# Nanobody against PqqD: working through the interface one mutation at a time

Target, PqqD: MIQDVIWETKGLIKKIEVINMEIKLNKNIVYRYESKLFGGKTFIFNINDQKILLSDILAFDILRLIENEARSVEEIICTMNEKYKRDISDKIRVFISKMCSNQILIQN
Starting nanobody: QVQLQESGGGLVQSGGSLRLSCAASRNISRLYATGWYRQAPGNQRELVASITSSDYTDYVDSVKGRFTISRDIAENTVYLQMNSLNPEDTAVYYCKGKSPIRGRKYEYWGKGTQVTVSS

Structure prediction before any mutation:
């Protein structure tokens, strides 16, 4: 049953699909966390289009989690909520959506 | 469904070491967290150590620096290396695994293994 009905059609469809969908890191994506530069940032370089994205430590944790094995959005959320000892599900969903839009993450 | 089987418990003298193993029936990389709990007689079961599928570890204060949780994905096994044991570590040690299925969280428990530390 759909549990939230307030979403835009695109946003609602993406949220429902994403909970059960497996996500993987696209090919030719390089990332690293720089703790001492810029106050701690994750640099994400997409070799395919030569674009760089900057994000935070959560991005690094998620990318590390999935770099060798595709995982469902639910698995990612449960793992991160366990690590951070709080519910950060919405932040994770926003991050995954942004990374998919930028072709950093893709559907498996 | 995941089945968990602990091994490696036993009797050890104070200051000694044991390594507990928790063999899983399915791929442990799909458990978003696994961990060790212990229960001494008359006490509630308490968390000892946990490890996430991203290899983040956490420990109760009383075992920090003495115990190390780890996992071997190829062997489908989670380990607890216990060093510098003392009699207060005496308990039944249980392996626990956590898995999400279709928006639900499932917890799986082993049957436990006895650890007895003599003076």
């Amino acid at each position: 049953m759909i549990q939230d009905v307030i979403w835009e059609t695109k946003g609602l469809i993406k949220k429902i699909e994403v909970i059960n969908m497996e996500i993987k890191l696209n090919k030719n994506i390089v990332y690293r966390y720089e703790s001492k530069l810029f106050g701690g940032k994750t640099f994400i370089f997409n070799i395919n289009d030569q674009k760089i994205l900057l994000s935070d430590i959560l991005a690094f944790d998620i990318l590390r989690l999935i770099e060798n094995e595709a995982r469902s959005v639910e698995e990612i959320i449960c793992t991160m909520n366990e690590k951070y000892k709080r519910d950060i599900s919405d932040k994770i969903r926003v991050f995954i959506s942004k990374m998919c839009s930028n072709q950093i993450l893709i559907q498996n | 469904q995941v089945q968990l089987q602990e091994s490696g418990g036993g009797l050890v003298q104070s200051g000694g070491s044991l390594r507990l193993s928790c063999a899983a029936s399915r791929n442990i990389s799909r458990l978003y967290a696994t961990g060790w709990y212990r229960q001494a007689p008359g006490n509630q079961r308490e968390l000892v150590a946990s490890i996430t599928s991203s290899d983040y570890t956490d420990y109760v204060d009383s075992v920090k620096g003495r115990f190390t949780i780890s996992r071997d994905i190829a062997e489908n096994t989670v380990y607890l290396q216990m060093n510098s044991l003392n009699p207060e570590d005496t308990a039944v040690y249980y392996c626990k695994g956590k898995s999400p299925i279709r928006g639900r969280k499932y917890e799986y428990w082993g049957k436990g293994t006895q650890v007895t530390v003599s003076s």

The target is coenzyme PQQ synthesis protein D (PqqD) from *Clostridium collagenovorans*, a small protein that binds the precursor peptide in PQQ biosynthesis. Nothing here comes from a lab bench: the structures and the binding outcomes alike are computed. Residues are numbered sequentially along each chain, so nanobody positions may not match the usual antibody schemes.

The site is crowded with charge. Its helices supply Arg64, Leu65, Glu74, Glu75, Cys78, Thr79, Met80, Glu82 and Lys83, and its loops supply Asn20, Glu22, Glu69, Ala70, Arg71 and Lys85. Acidic and basic patches lie close together, with a few less polar residues between them.

All three CDRs of the starting nanobody touch this surface. Each round below changes one nanobody residue in the reference, meaning the best design so far. A mutation that ranks higher is carried forward; otherwise the reference stays as it is.

## Round 1: R30Y

Arg30 sits in CDR1 of the nanobody. It forms salt bridges with the target's Glu22, Glu69 and Glu75, although it also lies near Arg71, a like charge. The mutation swaps it for a neutral aromatic.

R30Y is expected to be a weaker binder than the starting design, which remains the reference. The model finds no reliable placement for Tyr30, so its contacts can't be read. A likely reason is the lost positive charge, which three glutamates had been sharing.

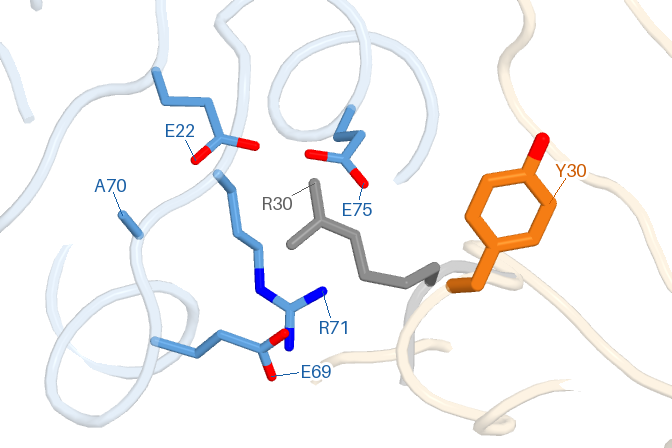
Close-up of R30Y laid onto the earlier design's pose, with the old side chain in gray, the new one in orange and the target's Glu22, Glu69, Ala70, Arg71 and Glu75 in blue. The close-ups each come from a single predicted structure, whose polar contacts are dashed; a bond that most other predictions lack is treated as absent in the text.

## Round 2: G103A

Gly103 is in CDR3, where its backbone hydrogen-bonds to the target's Glu74. Alanine adds just one methyl group.

The variant ranks lower in the predictions, and the reference is still the starting design. No dependable pose emerges for Ala103. Since glycine is the smallest and most flexible residue, even a methyl may be unwelcome here, but that is an inference from a single substitution.

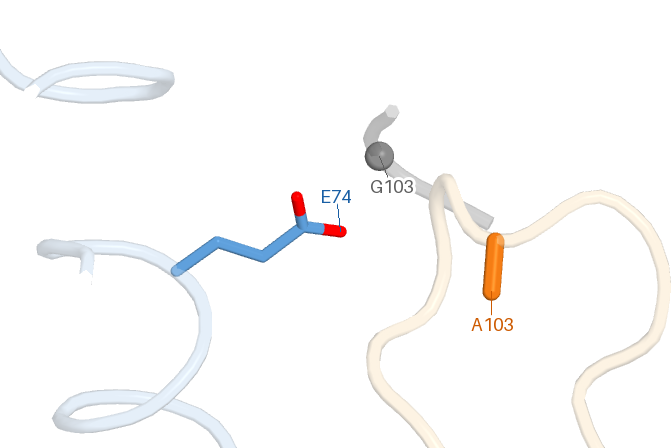
Close-up of G103A laid onto the earlier design's pose, with the target's Glu74.

## Round 3: Y56D

Tyr56, in CDR2, packs against Lys83 of the target. Aspartate gives up the aromatic ring and brings a negative charge.

This mutation is predicted to stabilize the complex by a large margin, and Y56D joins the reference. Asp56 still packs on Lys83 and now forms a salt bridge with it as well. Pairing opposite charges probably suits this basic spot better than the ring does.

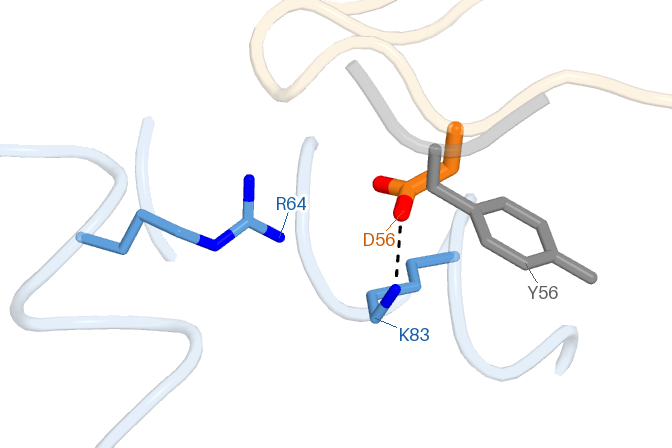
Close-up of Y56D, with the target's Arg64 and Lys83.

## Round 4: Y32T

Tyr32 of CDR1 packs on Cys78, Thr79 and Glu82, all on a target helix. Threonine is much smaller and has no ring.

Against the reference with Asp56, Y32T is expected to be a far weaker binder, so it is dropped. Thr32 has no pose worth trusting. The small side chain presumably can't cover the surface that tyrosine covers.

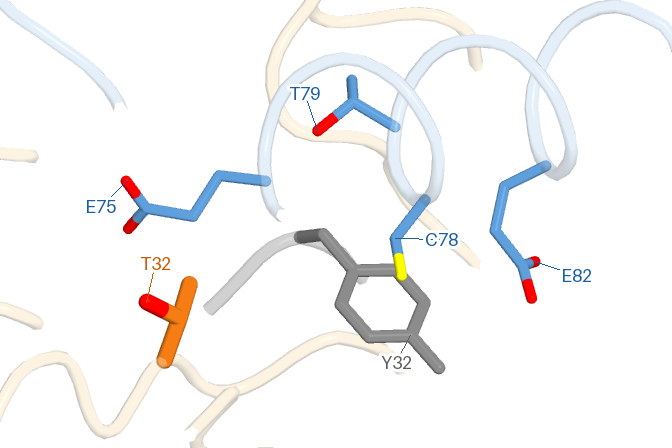
Close-up of Y32T laid onto the earlier design's pose, with the target's Glu75, Cys78, Thr79 and Glu82.

## Round 5: D58A

Asp58 is a CDR2 residue that makes a salt bridge with the target's Lys85. Alanine removes everything polar from the side chain.

The variant ranks much lower, and the reference is unchanged. The prediction doesn't settle on where Ala58 goes. Alanine can offer Lys85 neither a charge nor a side-chain hydrogen bond, which is the probable cost.

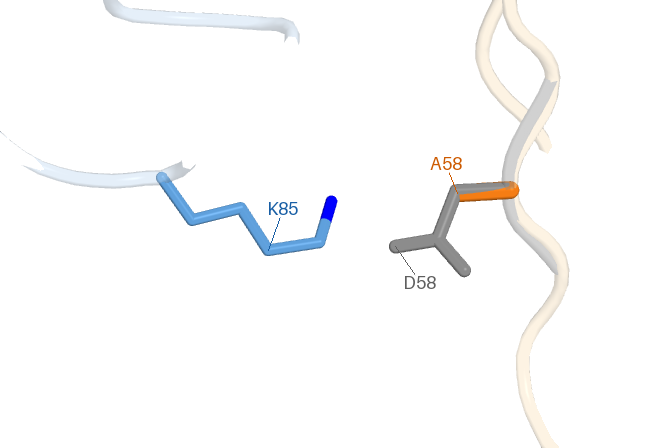
Close-up of D58A laid onto the earlier design's pose, with the target's Lys85.

## Round 6: T52H

Thr52, also in CDR2, packs on Glu82 of the target. Histidine is bulkier, aromatic and sometimes positively charged.

T52H is predicted to destabilize the complex strongly, and Thr52 stays in the reference. With the new side chain's position uncertain, there are no contacts to compare. Size is the simplest suspect, because a partial positive charge beside a glutamate should not hurt by itself.

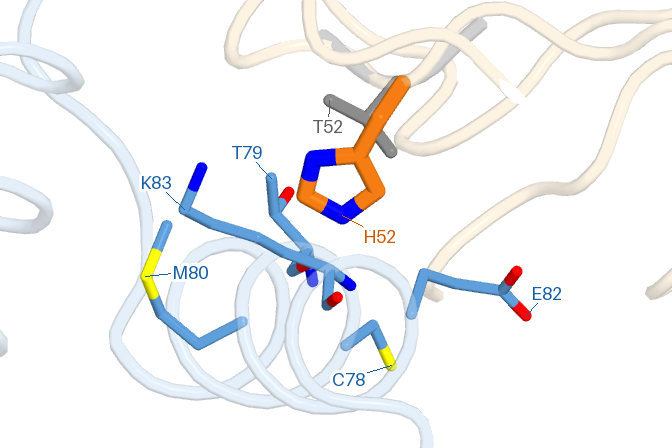
Close-up of T52H laid onto the earlier design's pose, with the target's Cys78, Thr79, Met80, Glu82 and Lys83.

## Round 7: P100M

Pro100 is in CDR3 and packs on the target's Glu74, Glu75 and Cys78. Methionine exchanges a compact, rigid ring for a longer, flexible, nonpolar chain.

P100M ranks higher than the reference, so the reference now carries Y56D and P100M. Met100 packs on Glu74 and Cys78, while the contact with Glu75 drops out. The contact list alone therefore doesn't explain the gain; methionine's flexibility may let it fit the surface better.

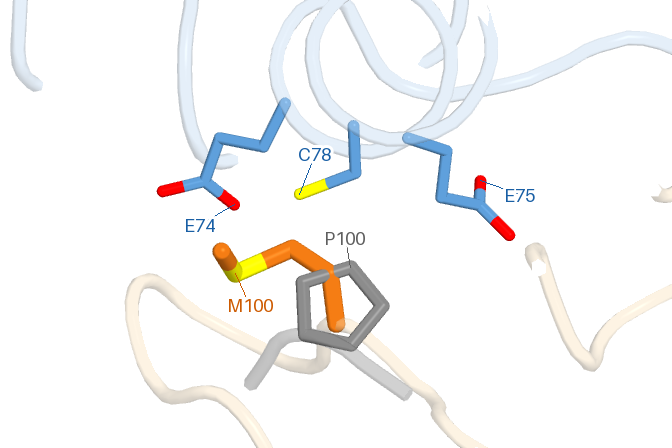
Close-up of P100M, with the target's Glu74, Glu75 and Cys78.

## Round 8: D56W

Position 56 comes up again. In the current reference, Asp56 forms salt bridges with both Arg64 and Lys83 and also packs on Lys83. Tryptophan is large, aromatic and neutral.

The variant is expected to be a weaker binder, and Asp56 is kept. Trp56 holds on to the packing against Lys83 but loses both salt bridges, and the neighboring Ser54 loses its backbone hydrogen bond to Arg64. A big ring apparently doesn't make up for the missing negative charge.

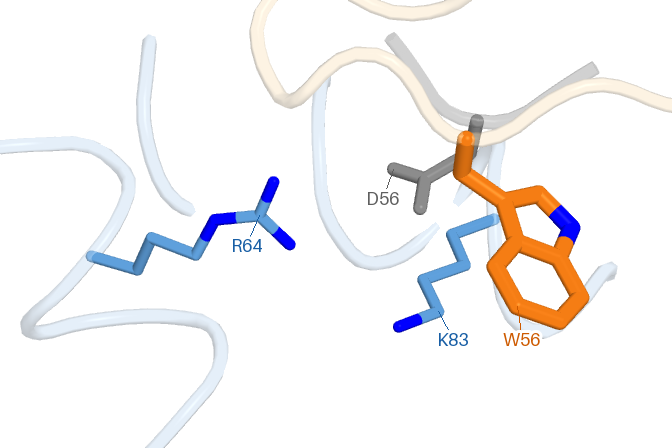
Close-up of D56W, with the target's Arg64 and Lys83.

## Round 9: S53A

Ser53, in CDR2, hydrogen-bonds to Thr79 of the target. Alanine is about as small but can't make that bond through its side chain.

S53A is predicted to stabilize the complex, and it joins Y56D and P100M in the reference. Ala53 makes only slight contact with Leu65, Arg71 and Thr79. A lost hydrogen bond would suggest the opposite result, so the contacts don't account for this one. Perhaps a small nonpolar group is simply more at ease here than a hydroxyl.

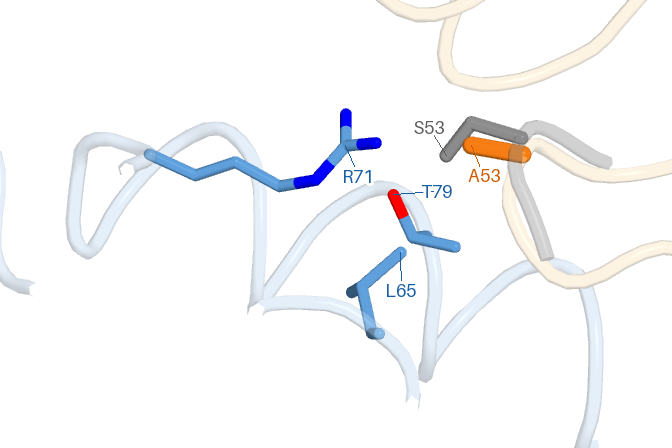
Close-up of S53A, with the target's Leu65, Arg71 and Thr79.

## Round 10: Y32L

Tyr32 still packs on Cys78, Thr79 and Glu82. Unlike the threonine tried before, leucine keeps a fair amount of greasy bulk, though no ring.

Y32L ranks far lower than the reference, which keeps its tyrosine. Leu32 can't be placed with confidence. Since neither a small polar residue nor a mid-sized nonpolar one does the job, the broad aromatic ring itself seems to matter.

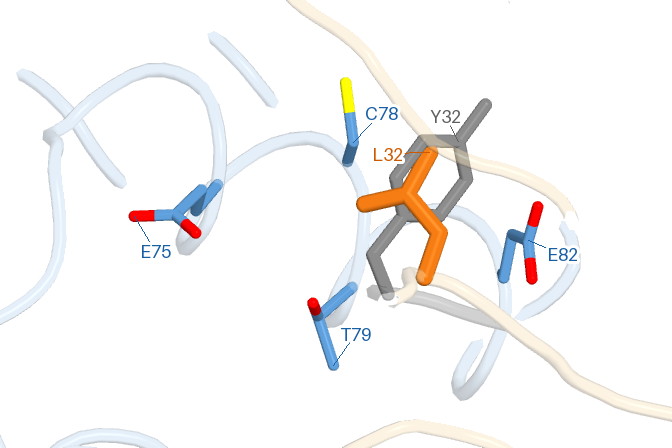
Close-up of Y32L laid onto the earlier design's pose, with the target's Glu75, Cys78, Thr79 and Glu82.

## Round 11: D56L

Asp56 has its salt bridges to Arg64 and Lys83, plus the packing on Lys83. Leucine is nonpolar and smaller than tryptophan.

D56L is expected to be a much weaker binder, and the reference holds. Leu56 packs on Lys83 and does nothing else of note; both salt bridges are gone. Touching the lysine doesn't appear to be enough without a charge to pair with it.

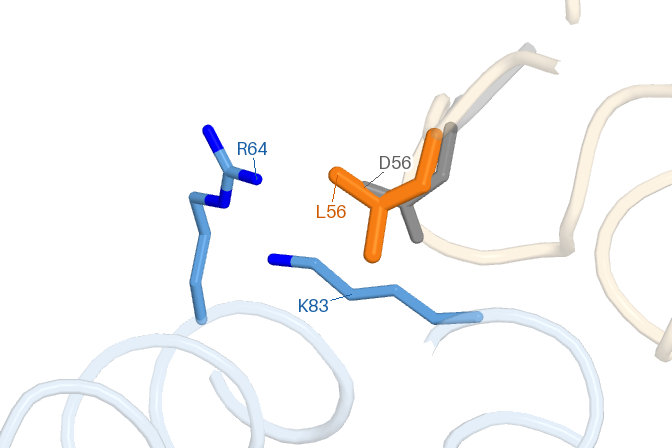
Close-up of D56L, with the target's Arg64 and Lys83.

## Round 12: A53W

Ala53 only grazes Leu65, Arg71 and Thr79. Tryptophan could reach a good deal more of the target.

It does, yet A53W is predicted to destabilize the complex by a wide margin, and Ala53 remains. Trp53 packs on Asp61, Arg64, Leu65, Thr79 and Met80, but the whole pose shifts. Arg30 gains packing on Glu69, Met100 packs on Glu82, and Lys105 forms a salt bridge with Glu82. In exchange, Arg30 loses its salt bridge with Glu22, and Tyr32 loses its packing on Cys78 and Thr79. The likely culprit is bulk, which buys local contacts at the expense of established ones.

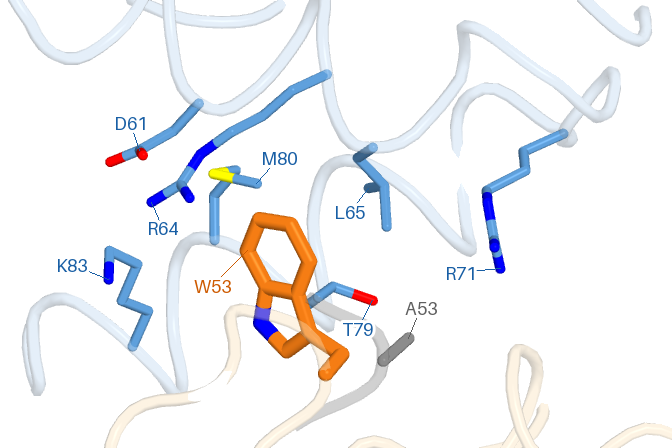
Close-up of A53W, with the target's Asp61, Arg64, Leu65, Arg71, Thr79, Met80 and Lys83.

## Round 13: D58Q

Asp58 pairs with Lys85 through a salt bridge. Glutamine is neutral but still polar, and slightly longer.

The two designs rank about level in the predictions, so the reference is left alone. Gln58 hydrogen-bonds to Lys85 and to the backbone of Lys83, and it packs on Lys85. These contacts plausibly offset the lost charge, something alanine had no means of doing.

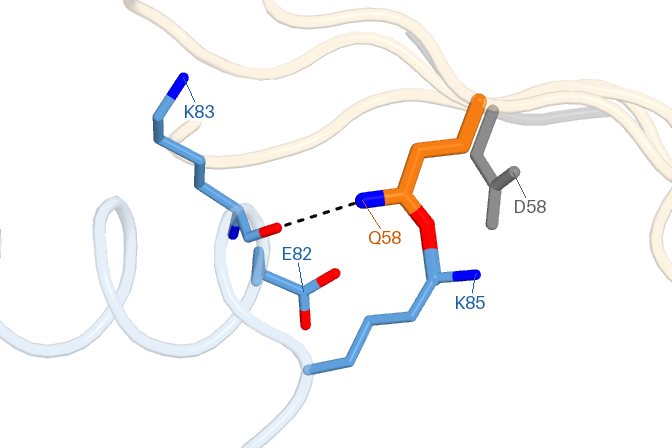
Close-up of D58Q, with the target's Glu82, Lys83 and Lys85.

## Round 14: K98Y

Lys98, in CDR3, forms a salt bridge with Glu82 of the target. Tyrosine is aromatic and carries no charge.

K98Y is expected to be a weaker binder, and Lys98 stays. Tyr98 finds no lasting partner on the target, and elsewhere Asp56 loses its salt bridge with Arg64. Glu82 probably favors a positive charge opposite it, which tyrosine can't supply.

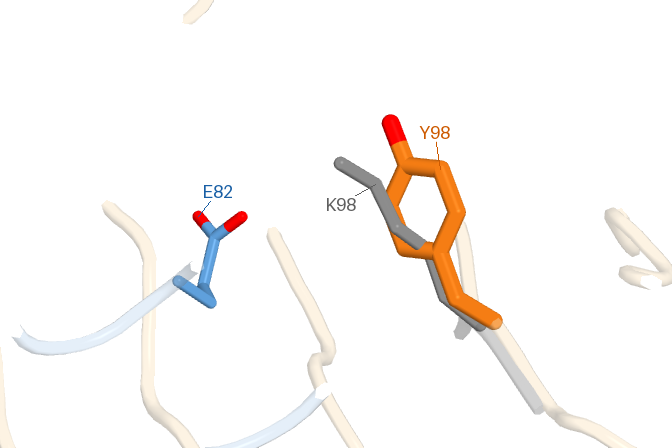
Close-up of K98Y, with the target's Glu82.

## Round 15: D56V

Asp56 again starts with salt bridges to Arg64 and Lys83 and packing on Lys83. Valine is small, branched and nonpolar.

The variant ranks far lower, leaving the reference as it was. Val56 packs on Lys83 but makes neither salt bridge, and Ser54 loses its backbone hydrogen bond to Arg64. As with the other neutral residues at this position, the missing negative charge is the likeliest reason.

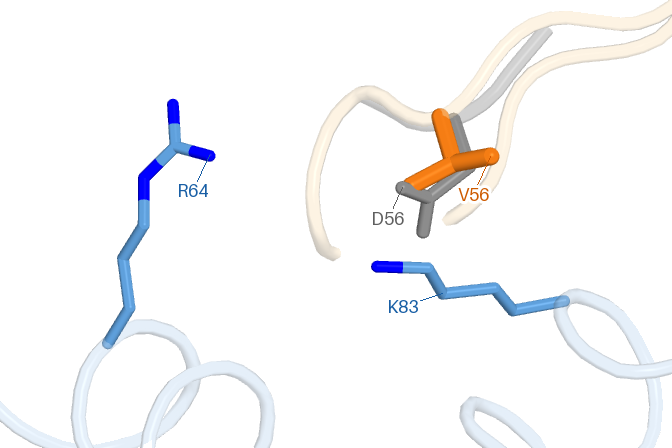
Close-up of D56V, with the target's Arg64 and Lys83.

## Round 16: R30Y

This is the first round's mutation, now made in a reference carrying Y56D, P100M and S53A. Arg30 still bridges Glu22, Glu69 and Glu75, with Arg71 nearby.

R30Y is predicted to destabilize the complex, this time by a large margin, and Arg30 is retained. Tyr30 again lacks a credible pose. The loss of positive charge among glutamates remains the natural explanation, though the contacts don't say why the penalty is larger in this background.

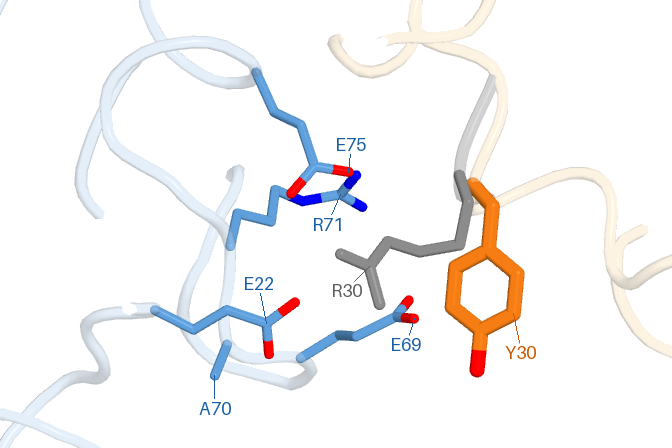
Close-up of R30Y laid onto the earlier design's pose, with the target's Glu22, Glu69, Ala70, Arg71 and Glu75.

## Round 17: R30I

Arg30 has the same three glutamate partners. Isoleucine is nonpolar and uncharged, without tyrosine's ring or hydroxyl.

R30I is expected to be a far weaker binder, and the reference doesn't change. Ile30 has no clear resting place in the model. Two quite different neutral side chains now fall short here, which fits a need for positive charge.

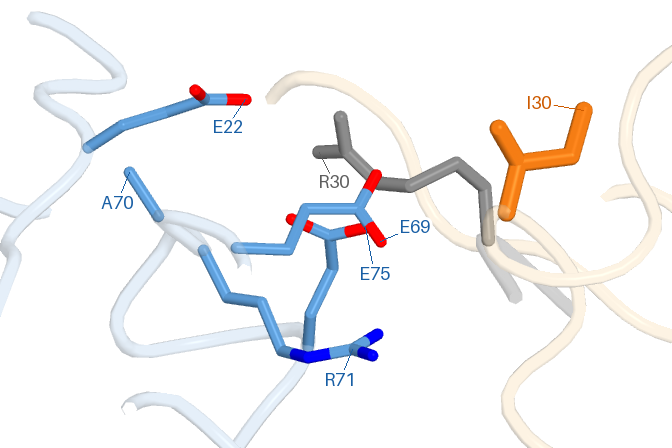
Close-up of R30I laid onto the earlier design's pose, with the target's Glu22, Glu69, Ala70, Arg71 and Glu75.

## The final design

The best design overall carries Y56D, P100M and S53A, and it is predicted to bind far more strongly than the starting nanobody. Each mutation ranks higher when it is added, with Y56D giving the largest step.

Final nanobody: QVQLQESGGGLVQSGGSLRLSCAASRNISRLYATGWYRQAPGNQRELVASITASDDTDYVDSVKGRFTISRDIAENTVYLQMNSLNPEDTAVYYCKGKSMIRGRKYEYWGKGTQVTVSS

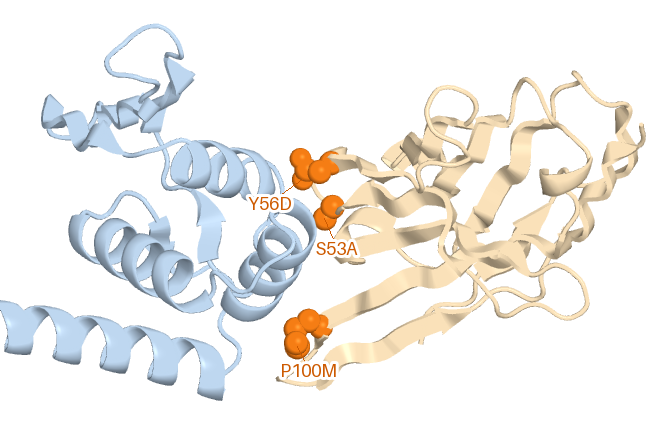
The whole final complex, with the target in pale blue, the nanobody in pale orange and the side chains that differ from the start shown as orange spheres.

## What this target wants from a binder

The predictions favor matching the target's charges. Position 30 should be positive to face Glu22, Glu69 and Glu75; arginine outranks both neutral replacements. Position 98 also favors a positive side chain, opposite Glu82, though only tyrosine is tried against it. Position 56 wants a negative charge for Lys83 and Arg64: tyrosine, tryptophan, leucine and valine all pack on Lys83, and all rank below aspartate. Position 58 needs a polar partner for Lys85, with aspartate and glutamine about equal and alanine much worse.

Shape matters too. Position 32 favors tyrosine's broad ring over Cys78, Thr79 and Glu82, and neither threonine nor leucine replaces it. Position 53 should stay small: alanine edges out serine for reasons the contacts leave open, while tryptophan pushes the pose out of place. At position 100, flexible, nonpolar methionine is preferred to proline.

Positions 52 and 103 rest on one substitution each, so the advice to keep threonine and glycine there is more tentative. What to avoid is clearer: neutral residues where a salt bridge holds the interface, and bulk added for its own sake. More contacts at one position don't guarantee a better predicted complex.